# Tuning a helical minibinder against a bacterial PAS domain

The target is a PAS domain-containing protein from an Acidobacteriota bacterium.

Target sequence: MADPLPTKDEAIARLEAFQVRLDEAKKLGRAAYDQLFDAAPAGVALHEIDARGRVTRVNARELEILGRRLDELIGKPVWQFSVMKEASERAVEKKLAGGGLRPFVRTLARADEAAITAAFVERYLRNARDEIVGIRTTFMPITGT

Starting binder: MSSLEEELEFIKKEYKQLKNIFNAEMKSSDMDSDDREDLIREFLREFKEKIRKFRRRLRRRRR

Modelled complex:
Amino acid sequence: MADPLPTKDEAIARLEAFQVRLDEAKKLGRAAYDQLFDAAPAGVALHEIDARGRVTRVNARELEILGRRLDELIGKPVWQFSVMKEASERAVEKKLAGGGLRPFVRTLARADEAAITAAFVERYLRNARDEIVGIRTTFMPITGT
Amino acid sequence: MSSLEEELEFIKKEYKQLKNIFNAEMKSSDMDSDDREDLIREFLREFKEKIRKFRRRLRRRRR
């Protein structure tokens, strides 16, 4: 039985709620965070990037959506996986410089070159000095409506 | 199908795909006007490049 893809607004609401769950799990400790990150609910892909925009962590759901292996994503600039790579790179650069995080839409390229349009919600990763050291991204595919 | 008909069909298919991608991303709330201009330029460059590669493939096949 196929479930329809969410609209942009439905996806953003679910992703915002999941980001709150991840924030709460982080307060409990690394083990709780890792368990939620790895087990993420159906439809929620997750990754983290460092301060240079390179992928440092990815869950299994994102690998499934992109049709890629972990070694194809880790260490790579995250914008390599967008159809519009230059626009994605500039957006990531602005965000890492502290320009703020807003829900957004991007189209991702699978390994087989099929396009998947998704909604994205993000959070900054900060060190003990409150400096931005990366971004945690959640996303899920959406309908074109 | 003639090579001209093949090229037209390729152009129509690629335009439809890129237009859908472009429209979805243009609606994103994370873009300012400079970002939108950059997206338009990138869209046009991608479209032109795909057509250029297809035309090269057709020329090689005719030989």

All structures and binding outcomes here come from computation, not measurement.

## Along the two binder helices

What happens when the binder's first helix takes the mutation Ile21Trp? It is predicted to diminish binding. Neither the starting sequence nor the mutant settles into a reliable pose, so no contact can account for the loss.

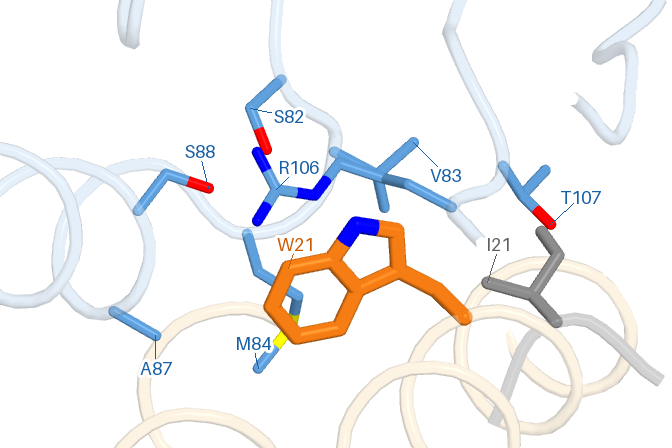
Ile21Trp near target Met84, Arg106 and Thr107, with the old side chain gray, the new one orange and target residues blue. These views use one predicted model apiece and draw its polar contacts as dashes; the text goes by what most predictions agree on, which may be fewer bonds.

How does Glu25Tyr, one turn along, fare? This mutant is expected to be a weaker binder. An aromatic ring replaces a carboxylate, but the placement is uncertain with either, leaving the cause open.

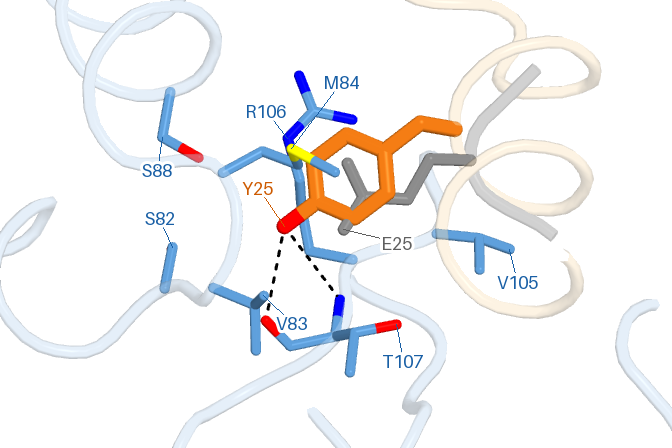
Glu25Tyr beside target Met84, Val105, Arg106 and Thr107.

What about Ala24Met in helix 1 together with Glu42Lys in helix 2? The pair is predicted to diminish binding. There is still no trustworthy pose, and the two mutations' effects cannot be separated.

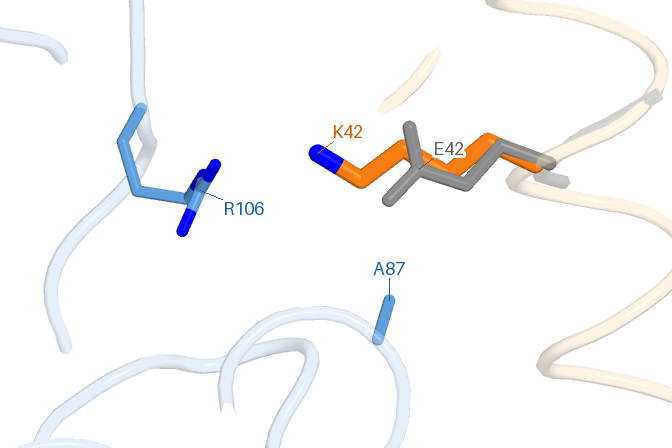
Glu42Lys in an overlay of the two binders, with target Ala87 and Arg106.

Does shortening that acid, with Glu42Asp, matter? It is predicted to boost binding, and the mutant becomes the parent sequence, the running best on which further mutations are made. A defined pose appears, with Asp42 against target Met84 and Glu86 and hydrogen-bonded to the backbone of target Glu86 and Ala87. These residues lie at the start of a helix, where exposed backbone NH groups welcome a carboxylate. The shorter aspartate probably caps that helix well enough to offset the nearby negative charge of Glu86.

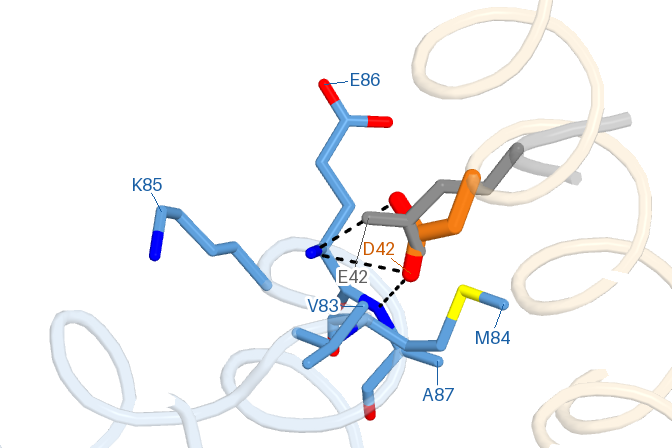
Glu42Asp with target residues Val83 through Ala87.

What follows from combining Glu25Leu with Asp32Tyr, in the loop between the binder's helices? The mutant is expected to be a much weaker binder, and its pose becomes uncertain. In the parent sequence, Glu25 rests on target Met84 and Arg106 and hydrogen-bonds to the backbone of target Thr107, while Asp32 forms a salt bridge with target Lys94. Both carboxylates disappear at once, so either could be responsible.

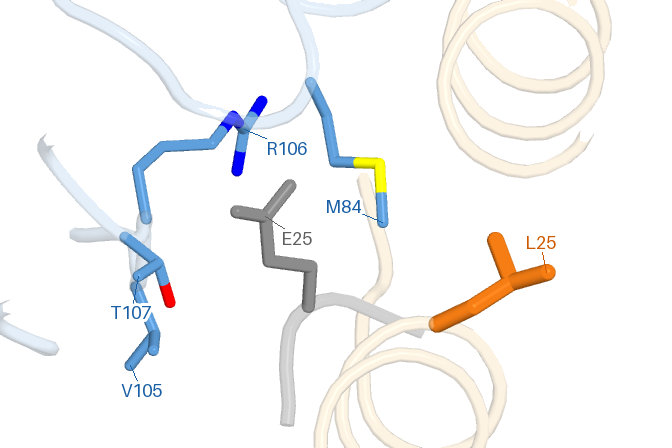
Glu25Leu overlaid on the parent's pose, with target Met84, Arg106 and Thr107.

And Glu25Gln on its own? It is predicted to diminish binding sharply, again leaving no reliable pose. Glutamine keeps the size of glutamate but drops the charge. This suggests that the site needs a carboxylate, a strong acceptor for the target's Thr107 backbone and a complement to the neighboring Arg106.

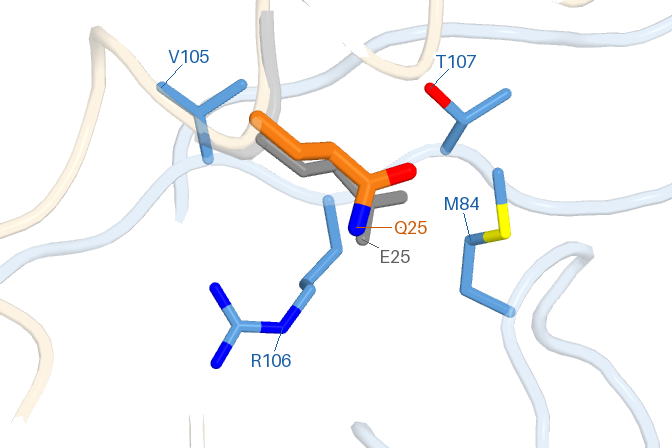
Glu25Gln overlaid on the parent's pose, with target Met84, Arg106 and Thr107.

What does Asp38Ala do in helix 2? It is predicted to boost binding greatly and is carried into the parent sequence. Asp38 lay against target Ala87 and Arg90, whereas Ala38 sits against target Glu86. Elsewhere, binder Asp35 gains a salt bridge with target Arg90, and binder Ser28 meets target Phe104. A small, neutral, helix-favoring residue plausibly fits better beside Glu86 and leaves Arg90 free for Asp35.

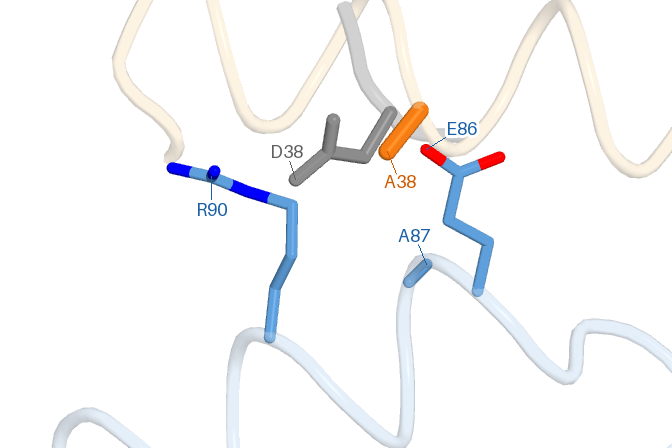
Asp38Ala facing target Glu86, Ala87 and Arg90.

## The binder loop and its flanks

How does the binder respond to Met31Tyr in the loop plus Glu46Val in helix 2? The mutant is expected to be a stronger binder, and both mutations are kept. Met31 had no consistent partner, but Tyr31 lies against target Ala87, Ala91 and Arg106 and hydrogen-bonds to that arginine. Val46 contacts target Val83 as the glutamate did, now with a matching nonpolar surface.

Binder Ser28 also trades its packing on target Phe104 and Val105 for a hydrogen bond to Arg106, binder Ser29 bonds to the target's Pro103 backbone, and binder Leu18 reaches target Met84. Either mutation, or both, may supply the gain.

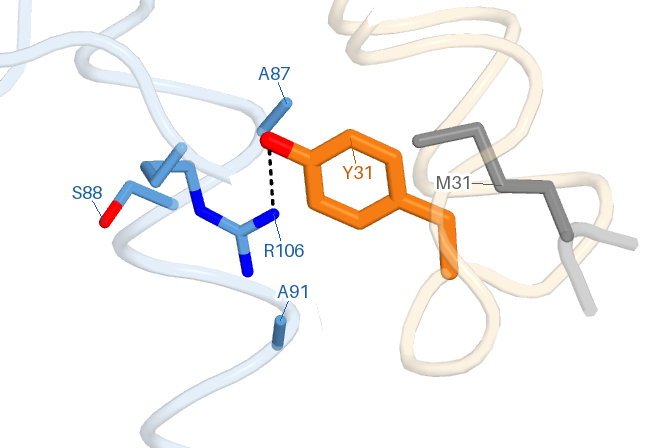
Met31Tyr among target Ala87, Ser88, Ala91 and Arg106.

What is the effect of Ala24Ile in helix 1? Predicted binding is essentially unchanged, so the parent sequence stays. Ala24 made no lasting contact, and isoleucine only grazes target Val105 and Thr117, while binder Ser28 loses its bond to target Arg106. The position seems too peripheral for added bulk to count.

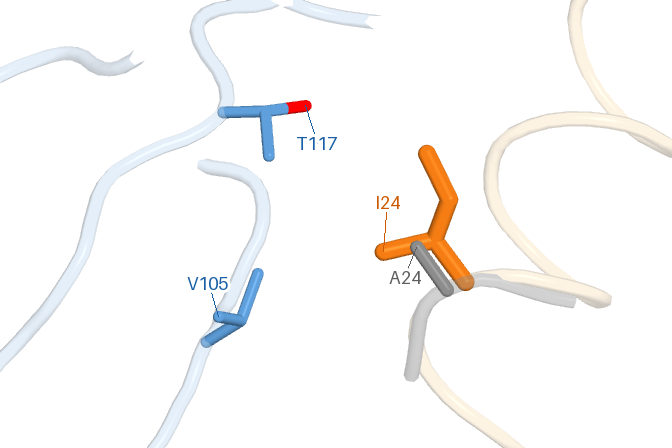
Ala24Ile near target Val105 and Thr117.

Where do Asp32Asn in the loop and Arg45Lys in helix 2 lead? The mutant is expected to bind about as well as the parent sequence and is not adopted. Asn32 gives up the salt bridge with target Lys94 and only brushes it. Lys45 forms a bridge with target Glu86, where Arg45 had skimmed target Val83 and Lys85. The two changes may cancel, or both may be minor.

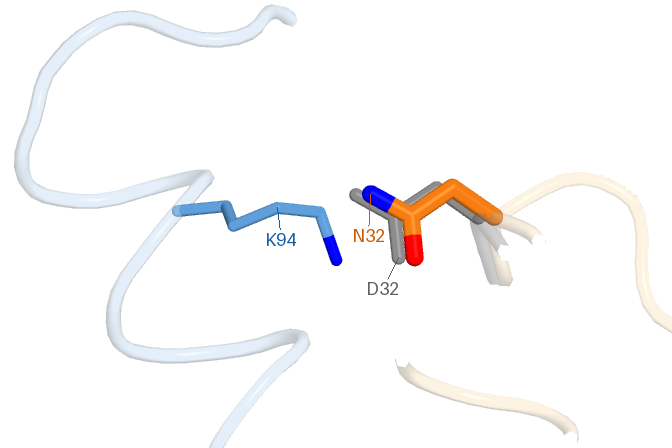
Asp32Asn next to target Lys94.

What if the same loop position takes Asp32Trp? A much weaker binder is expected. Tryptophan still lies against target Lys94 but cannot form the salt bridge. Three other contacts vanish: binder Leu18 with target Met84, binder Ser28 with target Arg106, and binder Asp30 with target Lys95. Since the Asn32 mutant tolerated losing the charge, the bulky ring probably adds harm by disturbing the loop.

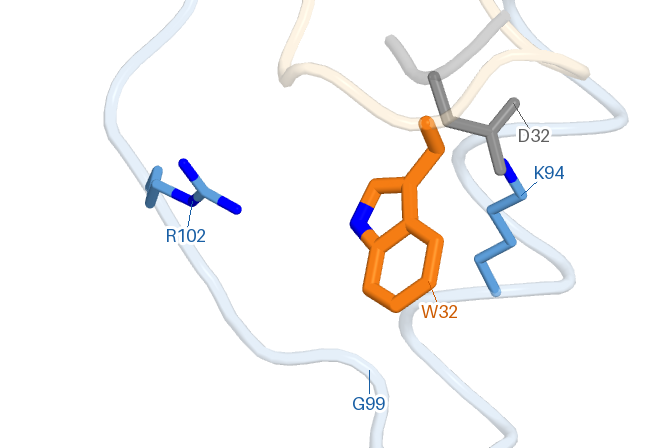
Asp32Trp with target Lys94, Gly99 and Arg102.

How do Ser28Glu, at the end of helix 1, and Asp42His act together? They are predicted to diminish binding severely, and no dependable pose remains. Ser28 had hydrogen-bonded to target Arg106 and the Val105 backbone, and Asp42 to the target backbone from Lys85 to Ala87. Histidine is probably a poor substitute for that helix cap, though Glu28 may share the blame.

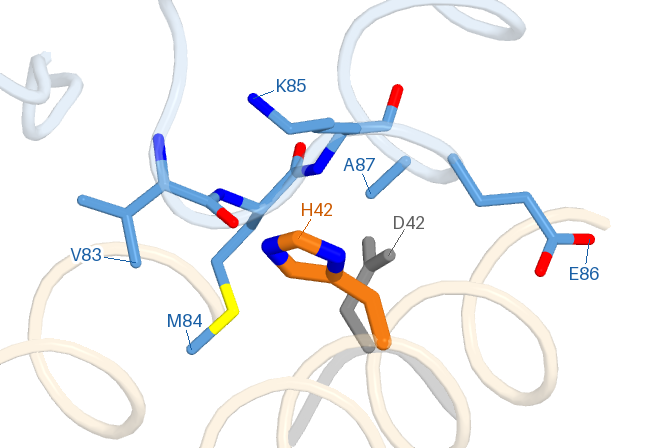
Asp42His overlaid on the parent's pose, with target Val83 through Ala87.

What comes of two aromatic mutations, Asp30Phe in the loop and Leu39Tyr in helix 2? This mutant is expected to be a weaker binder. Asp30 had touched target Phe104 and formed salt bridges with target Lys95 and Arg106, whereas Phe30 only leans on target Arg102. Tyr39 keeps leucine's contacts with target Met84 and Ala87 and adds a hydrogen bond to Arg106. Binder Ser28 and Ser29 lose their bonds to target Arg106 and Pro103, although binder Asp32 gains a bridge to target Arg90. Removing an acid from this basic patch may be the cost, but neither mutation is tested alone.

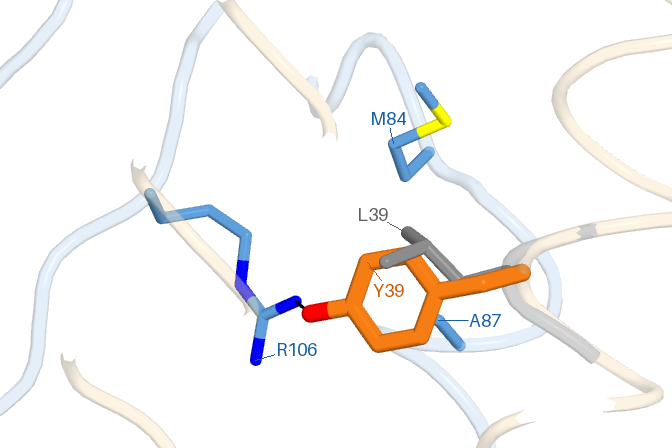
Leu39Tyr beside target Met84, Ala87 and Arg106.

## Helix 2 and the approach to the loop

Does Ser33Glu, at the start of helix 2, change anything? It is predicted to leave binding much as it was, and the parent sequence is retained. Neither side chain makes sustained contact with the target. Binder Ser28 again loses its bond to target Arg106, which suggests that this bond is dispensable.

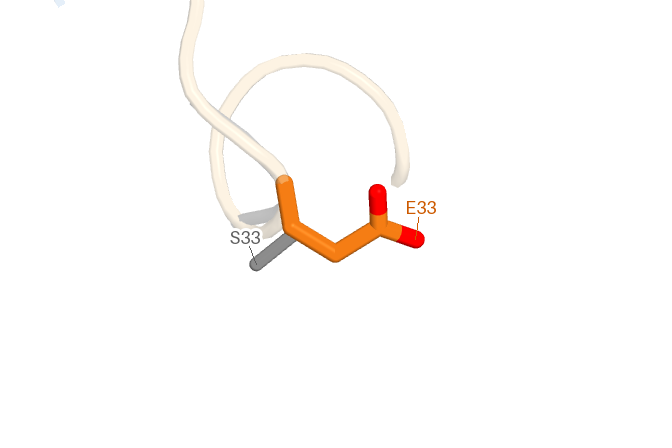
Ser33Glu, with no target residue close enough to be drawn.

What does Ala38Asp do in the current parent sequence? The reversal is predicted to diminish binding. Ala38 fits against target Glu86 and Ala87. Asp38 gains a salt bridge with target Arg90 but brings its charge close to Glu86, while binder Ser28 rearranges its contacts and binder Leu18 leaves target Met84. Repulsion and a shifted fit apparently outweigh the new bridge, consistent with the earlier preference for alanine.

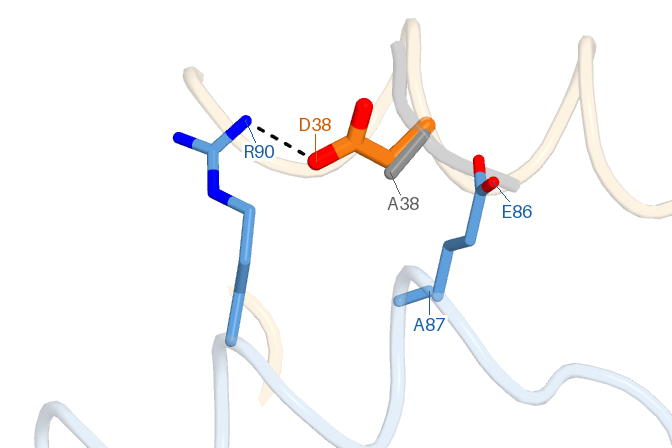
Ala38Asp facing target Glu86, Ala87 and Arg90.

How does Asp42Lys fare, given the neighboring target Glu86? The mutant is expected to be a far weaker binder, with no well-defined pose. Lysine might pair with Glu86, but it cannot accept the backbone hydrogen bonds that aspartate makes with target Lys85, Glu86 and Ala87. The results with glutamate, histidine and lysine all fit a need for a short helix-capping acceptor.

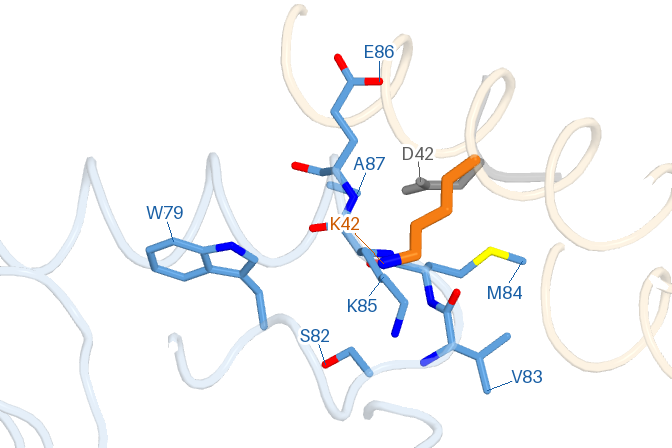
Asp42Lys overlaid on the parent's pose, with target Trp79 and Ser82 through Ala87.

What happens with Ser28Tyr and Ser29Gly, where helix 1 enters the loop? Together they are predicted to boost binding, and both join the parent sequence. Tyr28 replaces serine's hydrogen bonds with packing against target Lys8 and Val105 and a backbone-to-backbone bond to Val105. Ser29 had bonded to the target's Pro103 backbone, while Gly29 uses its own backbone to bond to target Arg106.

Binder Asp30 moves from target Lys95, Phe104 and Arg106 to a salt bridge with Arg102, and binder Asp34 gains one with target Lys94. Glycine may let the loop turn while tyrosine covers the strand, but their shares cannot be separated.

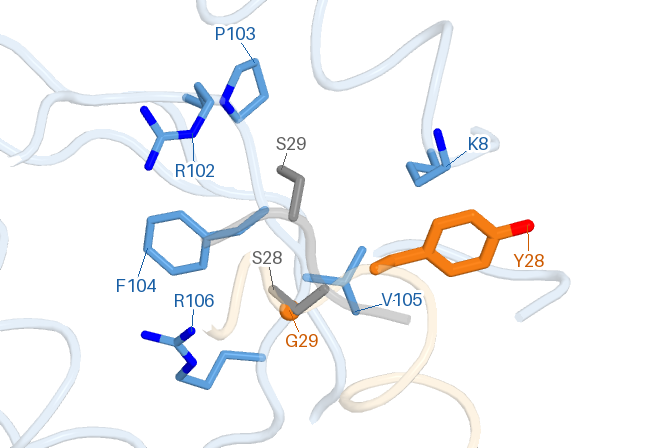
Ser28Tyr and Ser29Gly with target Lys8 and Arg102 through Arg106.

## The interface as a whole

The best design carries Ser28Tyr, Ser29Gly, Met31Tyr, Asp38Ala, Glu42Asp and Glu46Val. It has a confidently modelled interface and is expected to be a far stronger binder than the starting sequence.

Final binder: MSSLEEELEFIKKEYKQLKNIFNAEMKYGDYDSDDREALIRDFLRVFKEKIRKFRRRLRRRRR

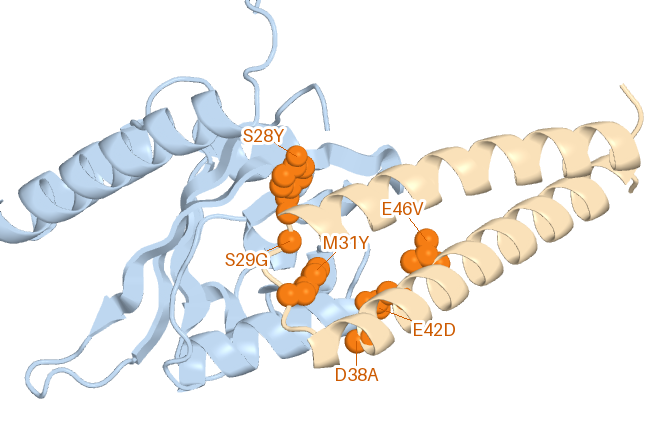
The final complex, with the target pale blue, the binder pale orange and side chains that differ from the start as orange spheres.

The predictions most clearly favor two binder carboxylates aimed at the target's backbone: Asp42 at the helix beginning around Lys85 to Ala87, and Glu25 at Thr107. They also favor a small, neutral residue at binder position 38, beside target Glu86.

In the model, binder Ile21, Phe22 and Leu39 surround target Met84, and binder Val46 covers target Val83. Binder Tyr28 and Tyr31 lie on target Val105 and on Ala87, Ala91 and Arg106, respectively, with flexible Gly29 between them. Acids at binder positions 30, 32, 34 and 35 meet target Arg102, Lys94 and Arg90. These features have less direct support, since most were changed only in pairs or not tested in the bound pose.

The predictions argue against neutralizing binder Glu25, lengthening Asp42 or reversing its charge, placing an acid at position 38, or putting a bulky aromatic at position 32. The substitutions tried at positions 24 and 33 offer no predicted gain.